The target is a BON domain-containing protein from an unclassified Microbacterium.

Target sequence, possibly one domain of the protein: MDATRRADLDIKEDIADELEWAHDVDPVDVGVFVRDGAVTLSGEVGSEAEKVAAREAVRRVRGVRALVDDLRIRPEPSDPGRAM

Starting minibinder: SNLEEELDDVNVVFYGEPKSPKGLATLLKVLVEMAKSPKQAKNIIRSGLEYAKENGIKVEGMEDVLDSANLSEKEIEEVKELFLKQLEKILAQ

All structures here are computed, as is every verdict on whether binding rises, falls or holds; nothing is measured.

## Step 1: positions 13 and 31

Problem: Does V13I+L31A in the binder improve predicted recognition of the target?

Solution: No, predicted recognition worsens greatly. Binder V13 pairs its backbone with target L67, while L31, in the first helix, rests on target A38, A66 and V68. Alanine may leave that hydrophobic patch uncovered, but the variant has no reliable pose to inspect. The starting design remains the template, the best design so far.

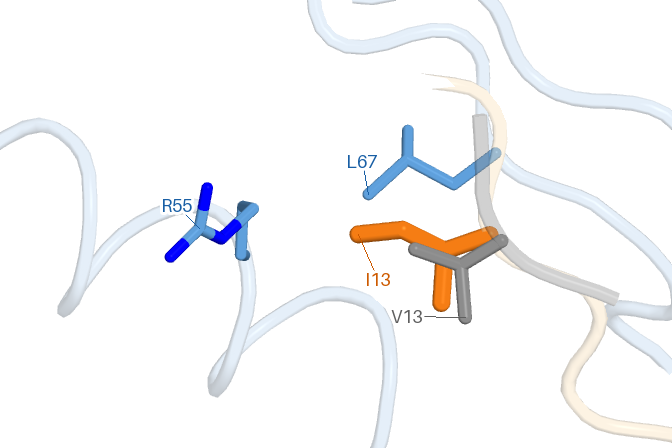
V13I near target R55 and L67, with the old side chain gray, the new one orange and target residues blue. Dashes in these pictures mark polar contacts in a single prediction; the discussion ignores those that don't recur across predictions.

## Step 2: positions 10 and 31

Problem: Could you help me understand the effect of V10L+L31R on recognition?

Solution: Predicted recognition suffers badly. In the template, loop residue V10 touches target D70. The variant cannot be placed confidently, plausibly because arginine brings a charge onto the nonpolar patch beneath L31, though V10L may contribute.

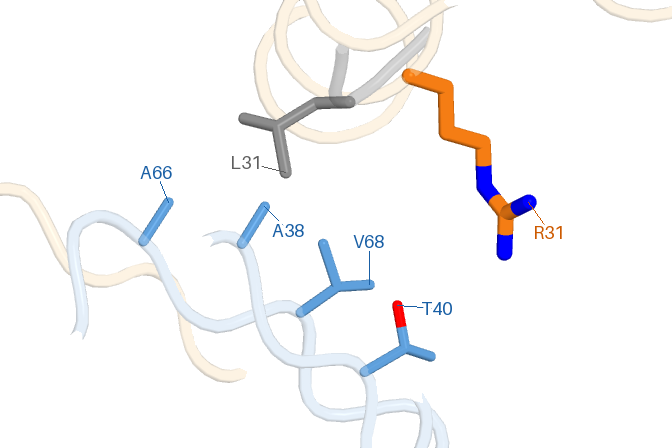
L31R near target A38, T40, A66 and V68.

## Step 3: positions 31 and 44

Problem: How would you describe the impact of L31V+I44G on binding?

Solution: Strongly negative, the prediction says, with no dependable pose. Binder L31 and I44 reach target V68 from separate helices. Shortening both probably strips away hydrophobic cover, and glycine may also loosen the second helix.

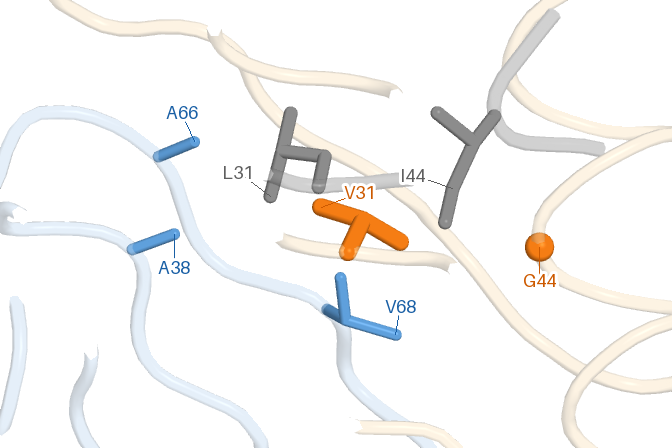
L31V+I44G near target A38, A66 and V68.

## Step 4: positions 11 and 36

Problem: Does N11Y+K36M confer improved recognition?

Solution: Yes, predicted recognition improves. Binder strand residue 11 keeps its backbone hydrogen bond to target D69, and tyrosine adds packing against target R55 and D69. At loop position 36, methionine touches target F33 as lysine did, but offers the ring an uncharged partner. Either could explain the gain, and both enter the template.

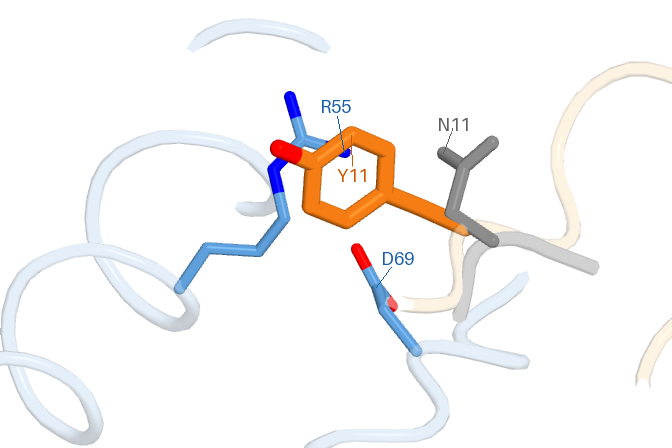
N11Y near target R55 and D69.

## Step 5: positions 11, 40 and 44

Problem: I wonder how Y11D+Q40Y+I44Y affects recognition.

Solution: Predicted recognition suffers severely, and no convincing complex emerges. Aspartate at binder position 11 could repel target D69. The tyrosines may crowd the second helix, where Q40 hydrogen-bonds to target D70 and I44 meets target V68.

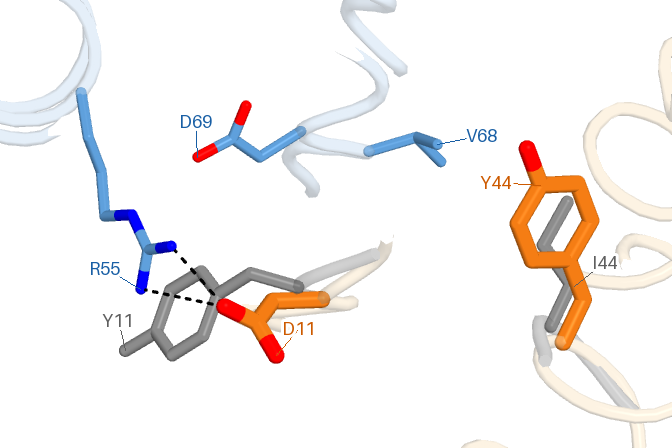
Y11D+I44Y near target R55, V68 and D69.

## Step 6: positions 1 and 33

Problem: What is the impact of S1F+E33Y on binding?

Solution: Negative, according to the prediction. Binder position 1 makes no lasting target contact in either form. Binder E33, in the first helix, trades a salt bridge with target R35 for tyrosine packing, so the lost charge pair is the likelier cause.

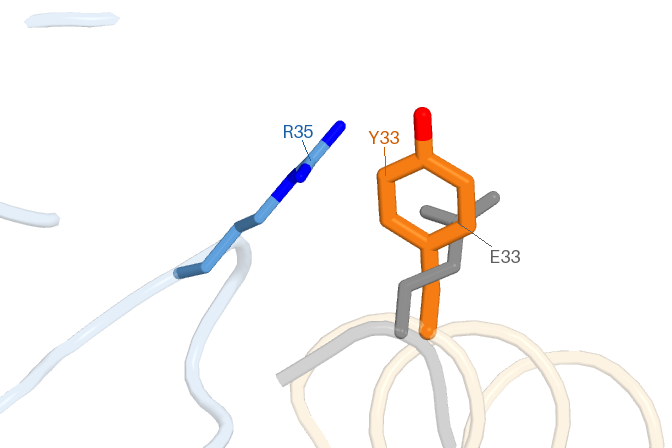
E33Y near target R35.

## Step 7: positions 9 and 11

Problem: Does D9E+Y11S improve recognition?

Solution: No; predicted recognition is about the same. Binder D9 has a backbone hydrogen bond to target K51, whereas glutamate only grazes target K51 and D69. Serine gives up the tyrosine's packing but keeps the backbone bond to D69, suggesting that the ring is dispensable here. The template is unchanged.

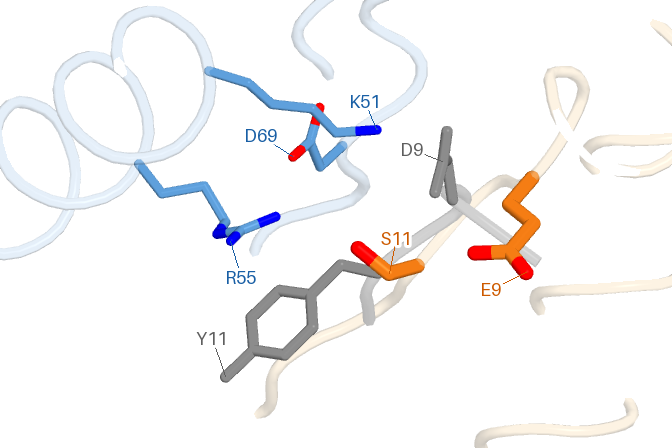
Y11S+D9E near target K51, R55 and D69.

## Step 8: positions 9, 12 and 34

Problem: Can you explain the effect of D9H+V12I+M34Y on recognition?

Solution: Predicted recognition suffers greatly. Binder H9 gains contacts with target D70 and R72, but I12 only brushes target V68, against which valine sat. Y34 keeps target R35 while losing F33 and V34, and binder G16 loses its backbone bond to target R65. The larger side chains may keep the binder from seating closely.

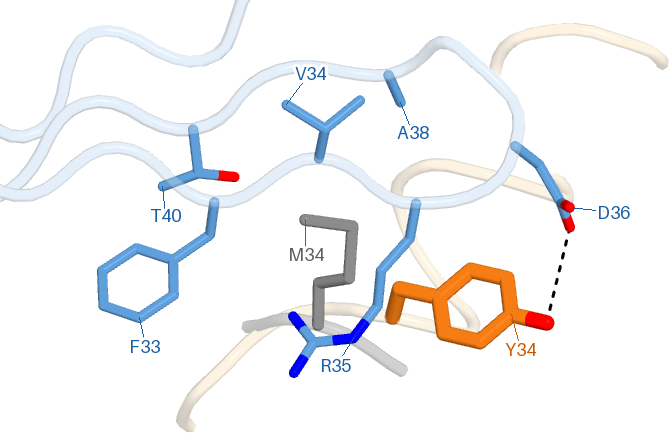
M34Y near target F33, V34, R35 and A38.

## Step 9: positions 27 and 34

Problem: How would you describe the impact of L27E+M34F?

Solution: Predicted binding weakens. In the binder's first helix, E27 gains a salt bridge with target R65 but leaves A66, and F34 keeps target F33 and R35 but leaves V34. Binder V12, G16 and V30 also lose contacts. The new charge pair apparently cannot offset the poorer fit.

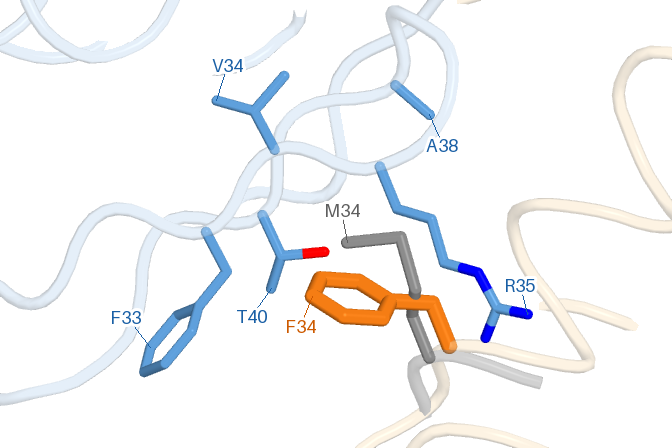
M34F near target F33, V34, R35 and A38.

## Step 10: positions 9, 13 and 40

Problem: Does D9W+V13Y+Q40H confer improved recognition?

Solution: No, predicted recognition worsens sharply. The binder shifts, and these positions lose their hydrogen bonds to target K51, L67 and D70, respectively. None of the new rings finds a stable partner. Their bulk may disrupt the strand pairing, though no single culprit is identifiable.

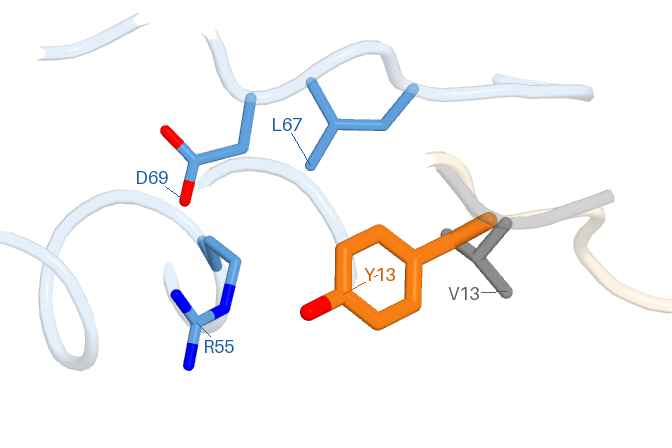
V13Y near target R55, L67 and D69.

## Step 11: positions 13 and 15

Problem: I wonder what V13I+Y15M does to recognition.

Solution: Predicted recognition improves. Binder I13 keeps the backbone bond to target L67 and adds packing on R55 and L67. M15 retains tyrosine's backbone bond to target R65 and its contacts with R59, V64, R65 and L67, but not A66. Although binder V12 and G16 lose contacts, these aliphatic side chains seem to suit the surface, and both join the template. In hindsight, L31A is the likelier problem in step 1.

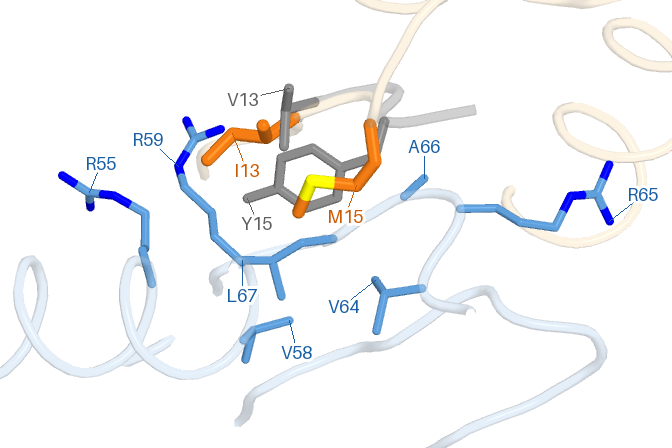
Y15M+V13I near target R55, R59, V64, R65 and L67.

## Step 12: positions 11, 27 and 30

Problem: What impact does Y11L+L27K+V30I have on binding?

Solution: A strongly negative one is predicted. Binder L11 loses target K51, and I30 exchanges target R35 for A38. K27 hydrogen-bonds to the backbone of target R65, but gives up leucine's packing on R65 and A66 and sets two positive charges side by side. That repulsion is a plausible contributor.

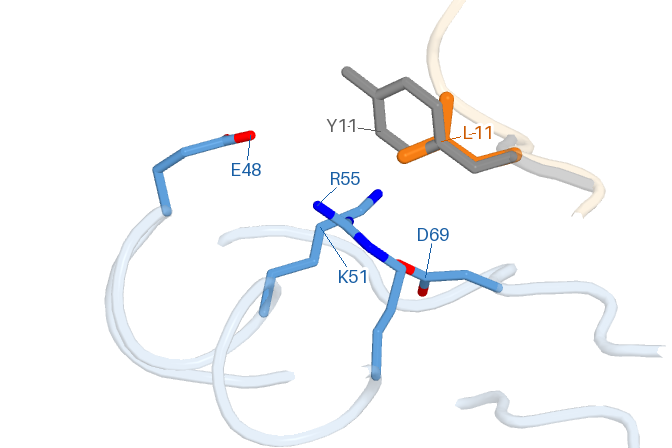
Y11L near target K51, R55 and D69.

## Step 13: positions 14 and 27

Problem: Does F14H+L27I improve recognition?

Solution: No, predicted recognition worsens greatly, leaving no trustworthy pose. Binder F14, on the strand, and L27 both contact target A66. Histidine is more polar and isoleucine branches nearer the backbone, so either could disturb this shared packing.

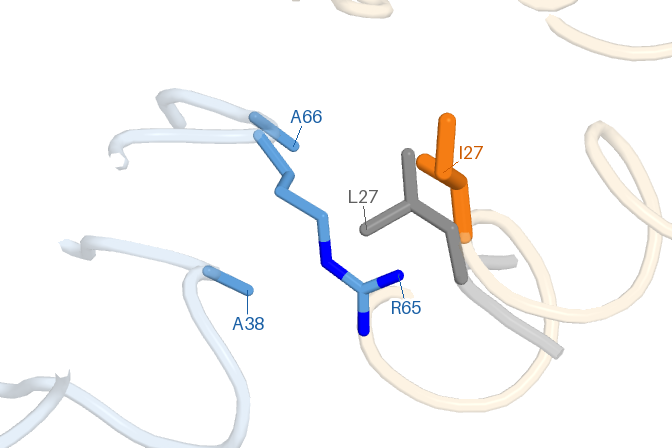
L27I near target A38, R65 and A66.

## Step 14: positions 13 and 27

Problem: Could you help me understand how I13L+L27F affects recognition?

Solution: Predicted recognition suffers badly. Binder L13 keeps its backbone bond but loses packing on target R55 and L67, while F27 holds target R65 and loses A66. Both positions remain hydrophobic, so shape appears to matter too.

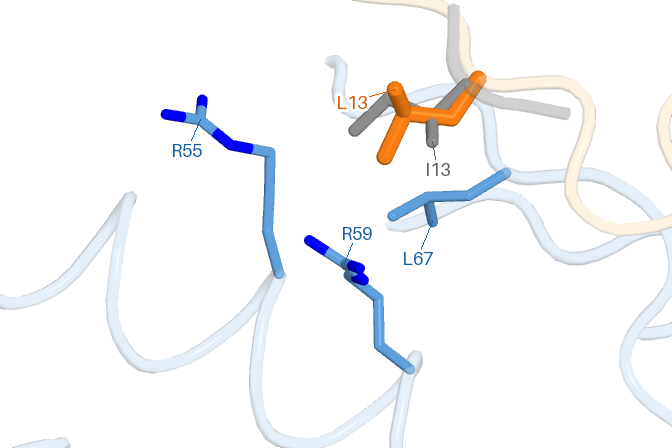
I13L near target R55, R59 and L67.

## Step 15: positions 15 and 40

Problem: How would you describe the impact of M15D+Q40K?

Solution: Predicted binding falls steeply, and the pose becomes uncertain. Binder K40 could in principle pair with target D70, and D15 with target R59 or R65. But aspartate cannot replace methionine's nonpolar contact with target V64 and L67, which may be the greater cost.

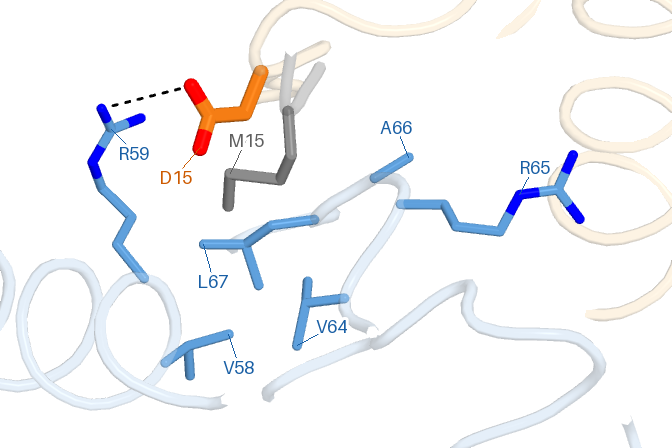
M15D near target R59, V64, R65 and L67.

## Step 16: positions 19, 30 and 40

Problem: Does K19D+V30Y+Q40T confer improved recognition?

Solution: Yes, predicted recognition improves. Binder loop position 19, previously without a lasting contact, now forms a salt bridge with target R5. Y30 lies against target R35 and D36 as valine did, with a broader surface. Binder T40 keeps the hydrogen bond to target D70 but leaves V68, and several other contacts rearrange. The salt bridge is an appealing explanation, though it is not isolated. All three enter the template.

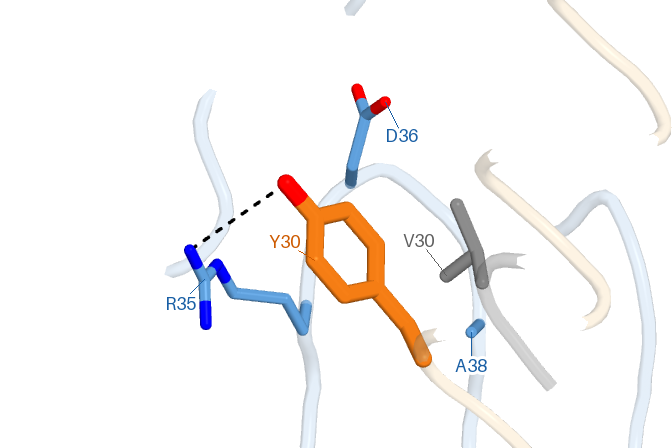
V30Y near target R35, D36 and A38.

## Step 17: positions 30 and 34

Problem: I wonder how Y30R+M34E changes recognition.

Solution: Predicted recognition suffers. Binder R30 and E34 form salt bridges with target D36 and R35, respectively. However, R30 also sits near the like-charged R35, and both tyrosine's packing and methionine's contacts with target F33 and A38 disappear. Packing seems more valuable here than charge pairs.

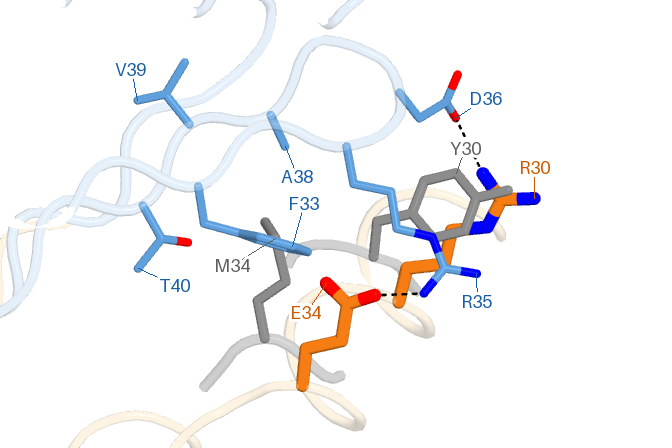
M34E+Y30R near target F33, R35, D36 and A38.

## Step 18: positions 11 and 30

Problem: What is the impact on binding of Y11N+Y30V, which restores two starting residues?

Solution: Negative, the prediction says. Binder N11 keeps only the backbone bond to target D69, and V30 touches target R35 but not D36. Binder D9 also loses its bond to target K51. At least one tyrosine seems useful, and the tolerance of serine in step 7 tentatively points to Y30.

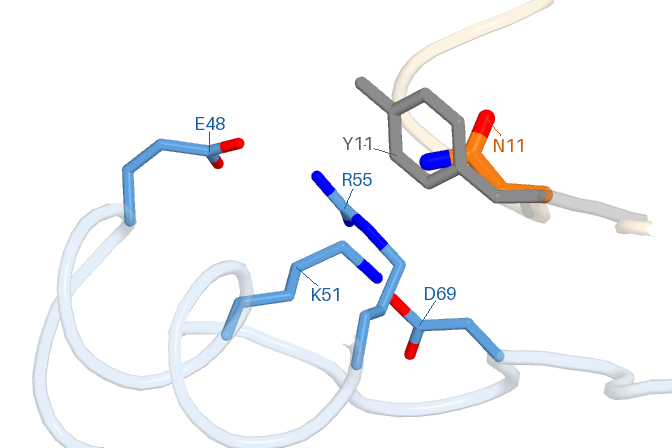
Y11N near target K51, R55 and D69.

## The overall best design

The template from step 16 carries N11Y+V13I+Y15M+K19D+V30Y+K36M+Q40T. It has a confidently modelled interface and is predicted to bind far better than the start.

Final sequence: SNLEEELDDVYVIFMGEPDSPKGLATLLKYLVEMAMSPKTAKNIIRSGLEYAKENGIKVEGMEDVLDSANLSEKEIEEVKELFLKQLEKILAQ

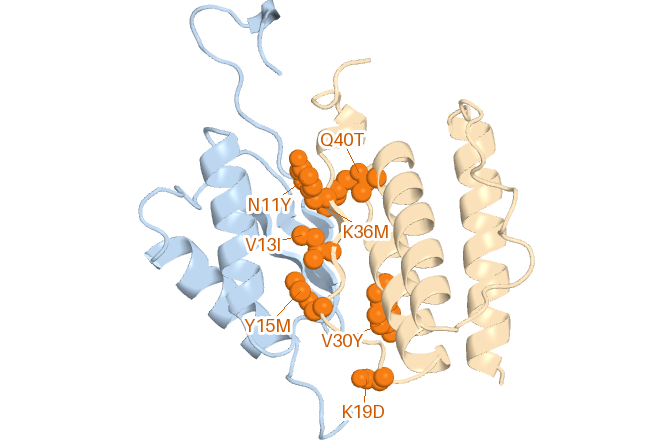
The final complex, with the target pale blue, the binder pale orange and side chains that differ from the start as orange spheres.

## What this target wants

The predictions favor a binder strand whose backbone at positions 11, 13 and 15 pairs with target D69, L67 and R65. Isoleucine at 13 and methionine at 15 together add suitable nonpolar packing. Tyrosine fits at 11, although serine is tolerated alongside D9E.

They also favor hydrophobic cover over target A38, A66 and V68, supplied by binder V12, F14, L27, L31 and I44. Every variant that replaces L27 or L31 fares worse, though always with other substitutions present. Around this core, the preferred design has binder M34 and M36 on target F33, and Y30 on target R35 and D36. Its polar contacts include binder D19 with target R5 and binder T40 with target D70, and acidic binder E33 appears worth keeping.

The predictions discourage shrinking the core side chains, introducing rings at binder positions 13, 27, 34 or 40, and trading packing for charge at 15, 27, 30, 31 or 34, even where a salt bridge can form.